# Substitutions in a minibinder against chloroplast ribosomal protein L18

The target is the chloroplastic 50S ribosomal protein L18 from Mesangiospermae.

Target sequence: MTVMKRYVLRLFISLKYVTANVVDRNNGRIVATASTIEHSLKEALECGRSCNAKAAAAVGEVLAMRLKVEGLDQGEGRGIHADVEKEIQKKGFKSQTKVWAIVNALKNNGVKLVLDDNGDNGSRDF

Starting binder sequence: SQAAAFQYVLDEMDSAAEKYMKKYGATDEELEFEIYIDEDGYISKVSSITNLFDENGNEVVRLTDTFTFTRLENGKVKVTLASSEVEIINN

Predicted structure:
Amino acid sequence: MTVMKRYVLRLFISLKYVTANVVDRNNGRIVATASTIEHSLKEALECGRSCNAKAAAAVGEVLAMRLKVEGLDQGEGRGIHADVEKEIQKKGFKSQTKVWAIVNALKNNGVKLVLDDNGDNGSRDF
Amino acid sequence: SQAAAFQYVLDEMDSAAEKYMKKYGATDEELEFEIYIDEDGYISKVSSITNLFDENGNEVVRLTDTFTFTRLENGKVKVTLASSEVEIINN
């Protein structure tokens, strides 16, 4: 099954929380979810007044695991690591940092998502 | 690359949000992103709703944007702003 064509990744990002859902476009059903408001994550992540990029990455890691349980991850490569956290910190944008943390956590934990290529080697071409 | 295209989209959304936060005195934001990924793992569309709030918790601006990603034959990604709306909330 081709996961992402039928499914959409829906992110909710605020200062206090991050929620990531995978939604079945055919019926609107949430098939996997992870959020910083979950009891098990809330205490571990210390998201009091604000939720940081590490909390967002943890949400992505949990979501990836839950997608694997559902058989929806479709990822062939494992542990694809990219130094995106360092790049995000250079930019200094709070919400952007959280988005990249989630996306990279999904990719690095086996969700099929093609992001890294040679386009970033000093080129502004997309 | 997909990463560069996605970064460009995020930069555009952040720039717009910052602009309207300053113009209308917003201090908080909430974002909803929808990221569409095709069967090969490439991003095909990103939709966002950005809600901006003043210090009292009242929504003052809503930004709605949709970007489409088209893979070109040379391996590059064309990003097209398919729609962009700004709603000013007078409450």

Every structure and outcome here comes from computational prediction, and none has been measured in an experiment.

## Variant 1: K76R

What follows when K76, in the binder's fourth strand, becomes arginine?

Prediction: K76R ranks about the same, so the starting sequence remains the working design. Lysine rests against target F126, whereas arginine keeps the positive charge but hardly reaches the ring. Elsewhere, binder E39 gains a salt bridge to target K5, with no net benefit.

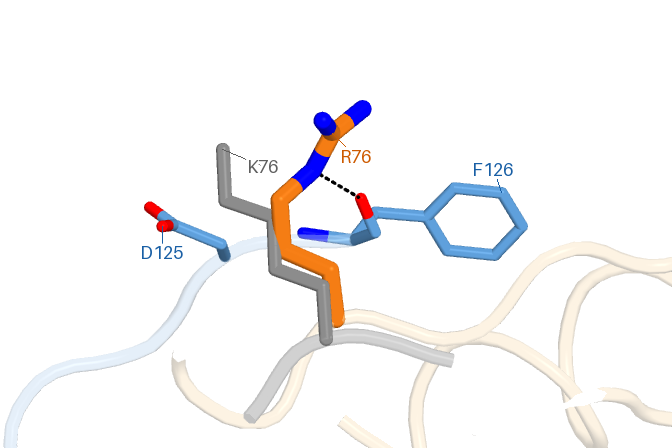
K76R beside target D125 and F126, with the old side chain gray, the new one orange and target residues blue. Dashes in these pictures mark polar contacts in a single prediction; a bond that most other predictions lack is treated as absent in the text.

## Variant 2: D38Y and K76H

How does the binder fare with tyrosine at loop position 38 and histidine at 76?

Prediction: The pair ranks better and becomes the working design. Binder D38 only grazes target M4, while the larger tyrosine lies against target T2 and M4. Histidine keeps the contact with target F126 and adds D125. Either substitution could be responsible.

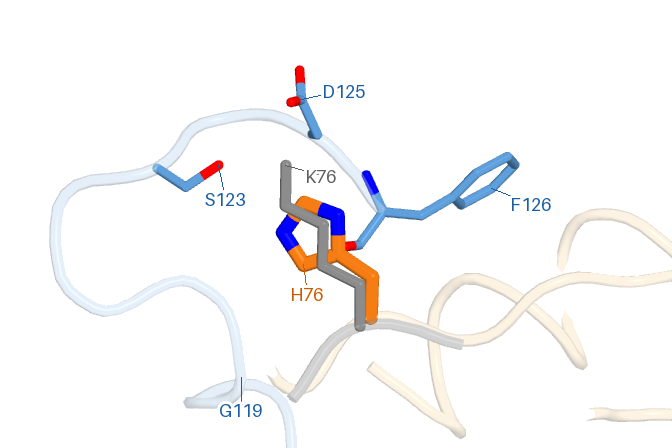
K76H with target G119, S123, D125 and F126.

## Variant 3: L10E and I35W

What is the effect of L10E in the binder's first helix together with I35W in its first strand?

Prediction: This variant ranks far worse and is set aside. It cannot be placed reliably on the target, so its contacts are unknown. In the working design, binder L10 sits against target Q96, V99 and W100, while binder I35 meets target L9 through both backbone and side chain. Burying a charge or crowding this largely nonpolar surface with tryptophan could each be costly.

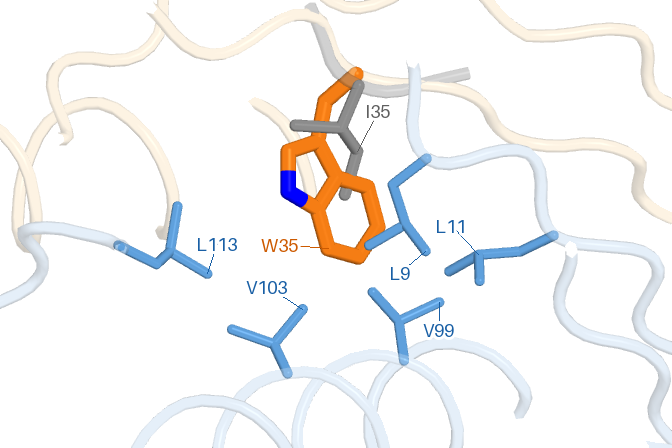
I35W, overlaid on the working design's pose, with target L9, L11, V99, V103 and L113.

## Variant 4: F6L and L31P

How do leucine at binder helix position 6 and proline at strand position 31 compare with the working design?

Prediction: They come out far behind, with no dependable pose. Binder F6 normally covers target V99, W100, V103 and L115, and leucine offers less surface. Binder L31 hydrogen-bonds to the backbone of target I13, a pairing that proline, lacking an amide hydrogen, may disrupt. The two effects cannot be separated.

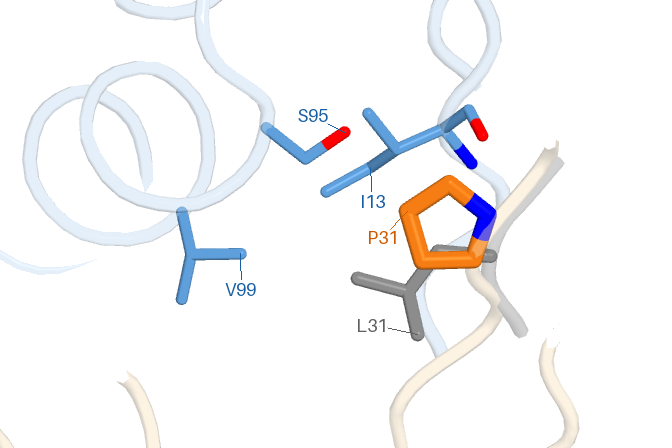
L31P, superimposed on the working design's pose, with target I13, S95 and V99.

## Variant 5: E34W and D40W

What if tryptophan replaces both E34 in the binder's first strand and D40 in the following loop?

Prediction: The substitutions are predicted to be severely damaging. Binder W34 touches target V8 and R10 but cannot keep glutamate's salt bridge to R10. Binder W40 meets target E76, whereas aspartate lies loosely near target K112 and V114. A backbone hydrogen bond between binder I37 and target K5 also disappears. Lost charge pairing or a disturbed loop may outweigh the added packing.

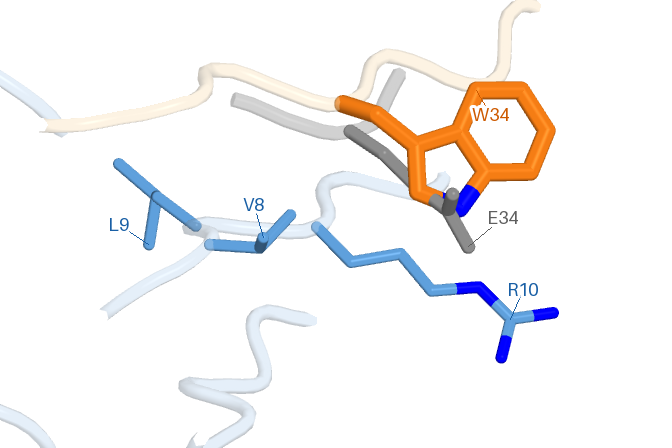
E34W with target V8, L9 and R10.

## Variant 6: F33I and S44D

Where does the binder rank with F33I in its first strand and S44D in its second?

Prediction: It comes out ahead, and both substitutions join the working design. Isoleucine keeps the backbone bond and side-chain contact with target L11, though it gives up V99. Position 44 trades a marginal contact with target M4 for one with R6. Binder A3 and Q7 gain packing against target L115 and W100, respectively. Isoleucine's preference for strands may help, as may an acid near arginine, but neither is tested alone.

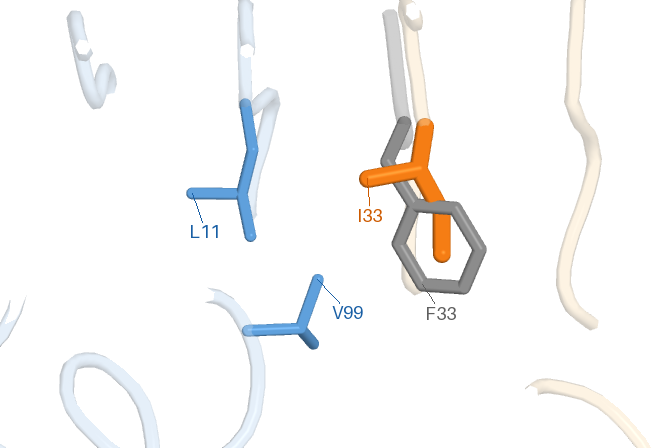
F33I with target L11 and V99.

## Variant 7: Y38K

Does lysine in place of the binder's loop residue Y38 change the ranking?

Prediction: Y38K is predicted to be tolerated, but is not carried forward. Tyrosine leans on target M4 and R6, while lysine only skims K5 and R6. Binder E39 gains a backbone hydrogen bond to target K112. The aromatic packing thus appears dispensable.

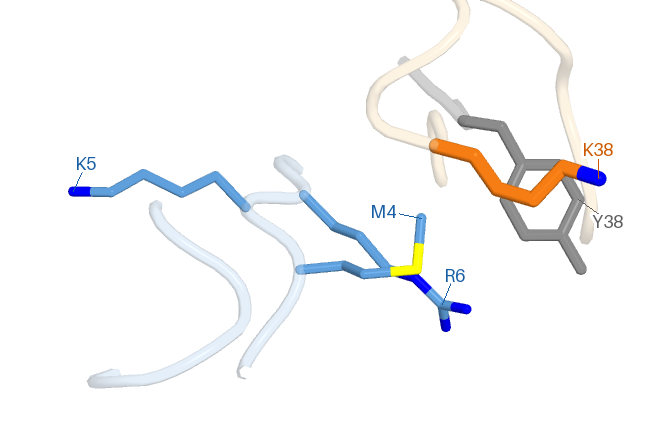
Y38K with target M4, K5 and R6.

## Variant 8: E34L

What happens when the binder's strand residue E34 becomes leucine?

Prediction: Predicted affinity is essentially unchanged, and the working design keeps E34. Leucine preserves contact with target V8 and R10 but loses the salt bridge. Binder E32 forms its own bridge to target R10, which may compensate.

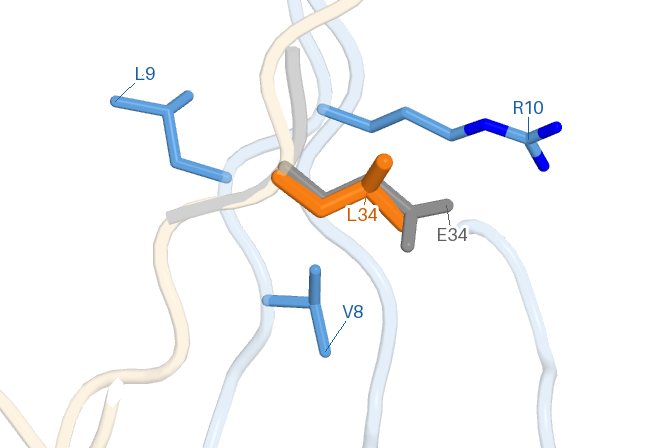
E34L with target V8, L9 and R10.

## Variant 9: S1Q and Q7F

How does the binder respond to S1Q at its N-terminus and Q7F in its first helix?

Prediction: The variant ranks worse. Either residue at position 1 merely brushes the target's C-terminal tail. Binder Q7, however, hydrogen-bonds to target Q96 and W100, which a phenylalanine side chain cannot do. Binder D11 also loses its bond to Q96, making this polar network the likelier source of the decline.

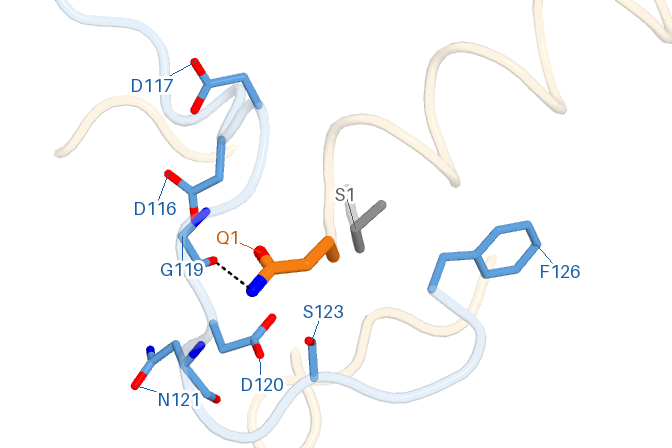
S1Q with target tail residues including D117, D120, N121, S123 and F126.

## Variant 10: L31Y and E39Y

What comes of placing tyrosines at binder strand position 31 and loop position 39?

Prediction: Predicted affinity is lower. Binder Y31 retains the backbone bond to target I13, but its packing moves from I13 to S95. Binder Y39 lies against target V3 and M4 and lacks glutamate's hydrogen bonds to K5. Binder I33 also loses its packing against target L11, so the rings may fit the paired strands less well.

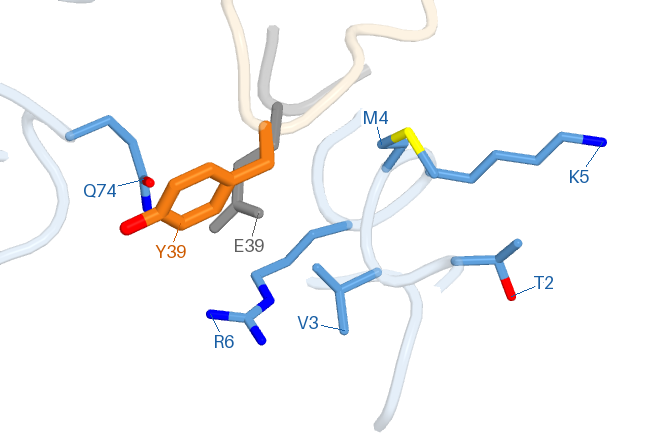
E39Y with target residues including V3, M4 and K5.

## Variant 11: Q7M and V77L

How does Q7M in the binder's first helix fare alongside V77L in its fourth strand?

Prediction: The combination comes out behind. Methionine still touches target W100 but forfeits the hydrogen bonds to Q96 and W100. Binder L77 gains a backbone bond to target F126, which valine scarcely contacts. As with Q7F, the loss of glutamine's amide is a plausible cause, though both cases include a second substitution.

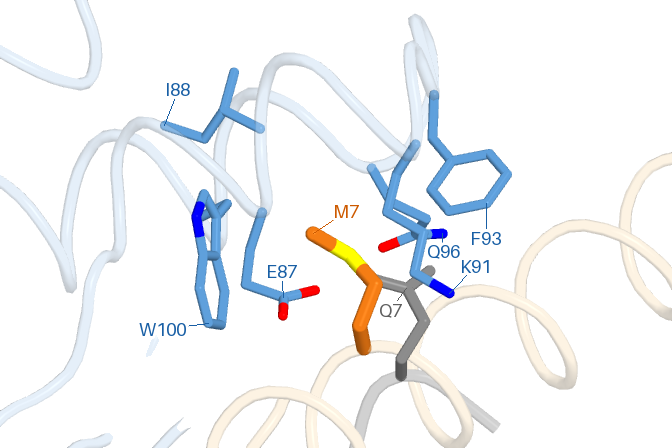
Q7M with target residues including F93, Q96 and W100.

## Variant 12: F6Y and E34H

What do tyrosine at binder helix position 6 and histidine at strand position 34 do together?

Prediction: Predicted affinity is much lower. Binder Y6 keeps contact with target W100 and V103 and reaches L115, but leaves V99. Binder H34 stays against target V8 and R10 without the salt bridge. Since E34L tolerates losing that bridge, suspicion falls on tyrosine's hydroxyl in a nonpolar patch. However, no replacement bridge appears here, so histidine may contribute.

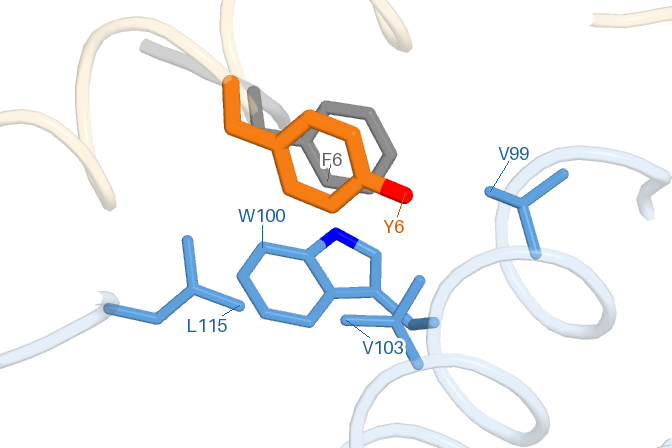
F6Y with target V99, W100, V103 and L115.

## Variant 13: E32Y and I37R

What is the result of E32Y and I37R, both in the binder's first strand?

Prediction: The pair ranks far worse, and its placement on the target is too uncertain to interpret. In the working design, binder E32 rests on target F12, while binder I37 pairs with the backbone of target Y7 and nestles against L113. A long, charged arginine may suit that hydrophobic spot poorly, although tyrosine could share the blame.

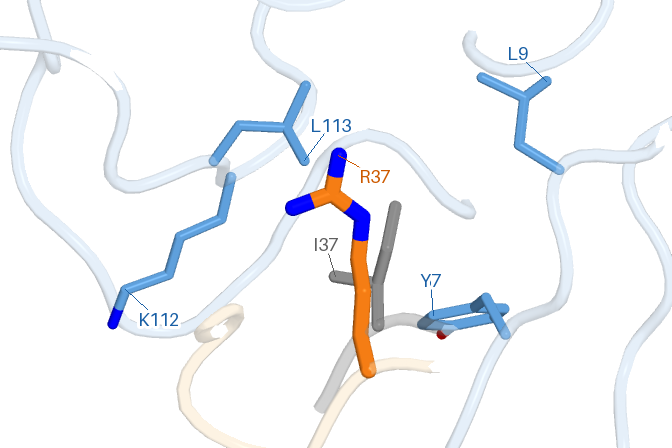
I37R, overlaid on the working design's pose, with target Y7, L9, K112 and L113.

## Variant 14: I33V and E39Q

How does the binder rank with valine at strand position 33 and glutamine at loop position 39?

Prediction: It comes out about level, and the working design stays as it is. Binder V33 and Q39 keep their backbone bonds to target L11 and K5, respectively, while losing side-chain packing. This suggests that backbone pairing can accommodate conservative changes here.

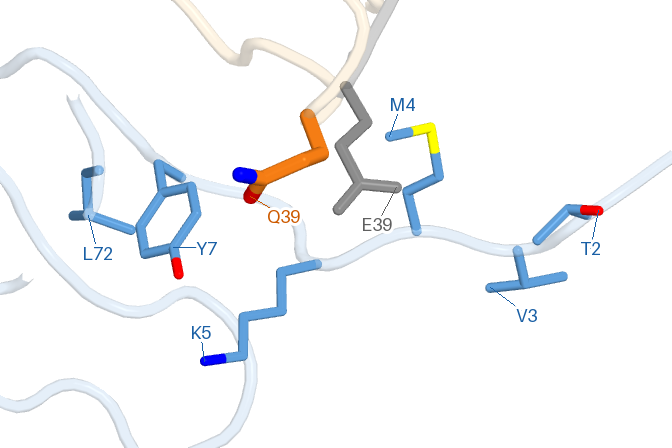
E39Q with target residues including M4, K5 and Y7.

## Variant 15: D28E

Does lengthening D28 to glutamate, early in the binder's first strand, matter?

Prediction: D28E leaves the ranking about where it is and is not adopted. Both acids make only glancing contact with target L15, consistent with a position at the edge of the interface.

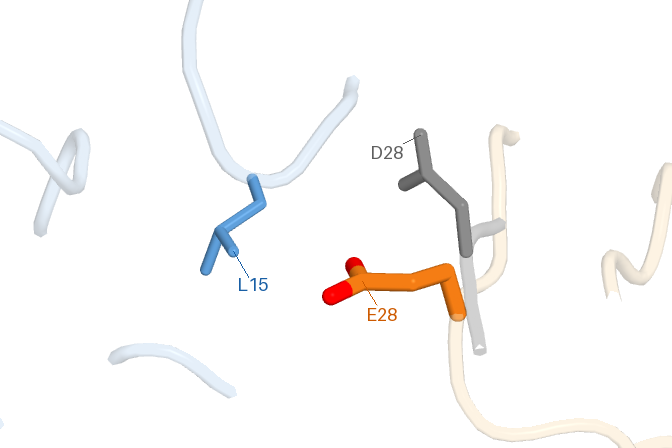
D28E with target L15.

## Variant 16: Y38D

What happens when binder loop position 38 returns to aspartate?

Prediction: Y38D is predicted to be advantageous and enters the working design. Tyrosine's packing against target M4 and R6 gives way to faint contacts with K5, R6 and R25. Binder I37 and E39 gain backbone hydrogen bonds to target R25 and K112, respectively. A small acid may suit these basic surroundings, though lysine's neutral result suggests that loop shape matters as well as charge. The reversal also hints that K76H supplies the gain in variant 2, although the surrounding sequence now differs.

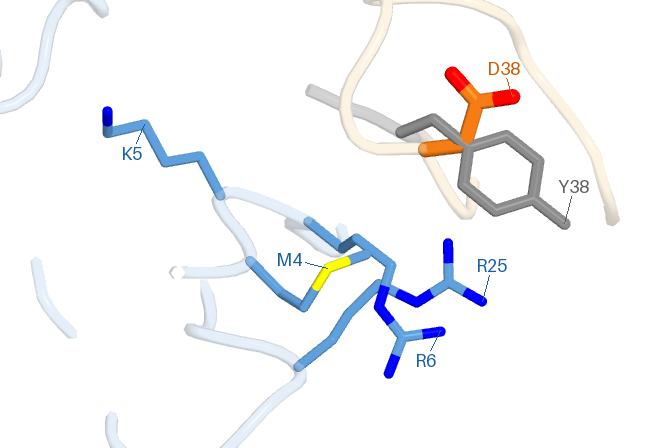
Y38D with target M4, K5, R6 and R25.

## Variant 17: E30I and D38W

How do isoleucine at binder strand position 30 and tryptophan at loop position 38 fare?

Prediction: They rank worse and are not kept. Binder E30 sits against target S14, which isoleucine hardly reaches. Tryptophan spreads over target V3, M4 and K5, yet the hydrogen bonds from binder E29 to target S95 and from binder I37 to target R25 vanish. These losses may outweigh the extra packing.

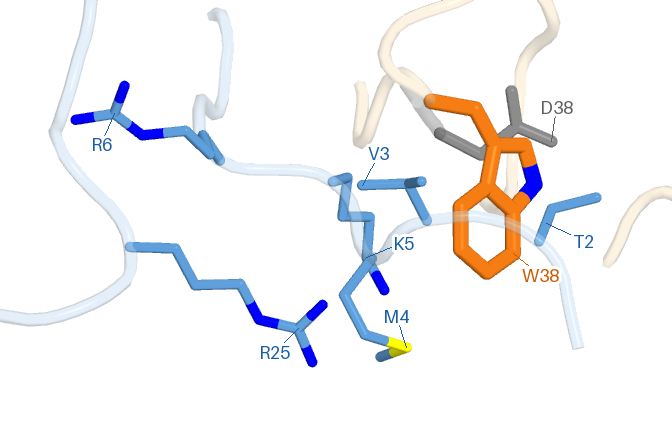
D38W with target T2, V3, M4, K5, R6 and R25.

## F33I, S44D and K76H together

The best design overall is variant 16, which ranks far better than the start and has a confidently predicted interface. It carries F33I, S44D and K76H, with position 38 back at its starting aspartate. In this model, binder D44 forms a salt bridge with target R25.

Final binder sequence: SQAAAFQYVLDEMDSAAEKYMKKYGATDEELEIEIYIDEDGYIDKVSSITNLFDENGNEVVRLTDTFTFTRLENGHVKVTLASSEVEIINN

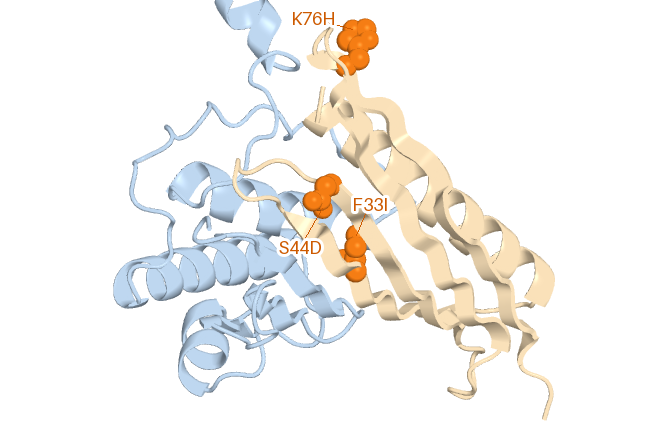
The final complex, with the target pale blue, the binder pale orange and side chains that differ from the start as orange spheres.

## What this target wants from a binder

The predictions favor a binder strand whose positions 31, 33, 35 and 37 pair with the backbones of target I13, L11, L9 and Y7. Aliphatic side chains suit this row: leucine at 31, isoleucine or valine at 33, and isoleucine at 35 and 37. An acid at binder position 34 or 32 can pair with target R10.

On the binder's helix, they favor hydrophobic F6 and L10 against target V99 and W100, with Q7, D11 and D14 hydrogen-bonding to target Q96. The top-ranked binder also has aspartates at 38 and 44 near target R25, and histidine at 76.

The predictions argue against proline, large rings or arginine at the binder strand positions where they appear in losing variants (31, 34, 35 and 37), added polarity at 6 or 10, and nonpolar replacements for Q7. Each warning rests on paired substitutions, so individual blame remains an inference. Extra aromatic contact with the target's N-terminal segment brings no consistent predicted benefit.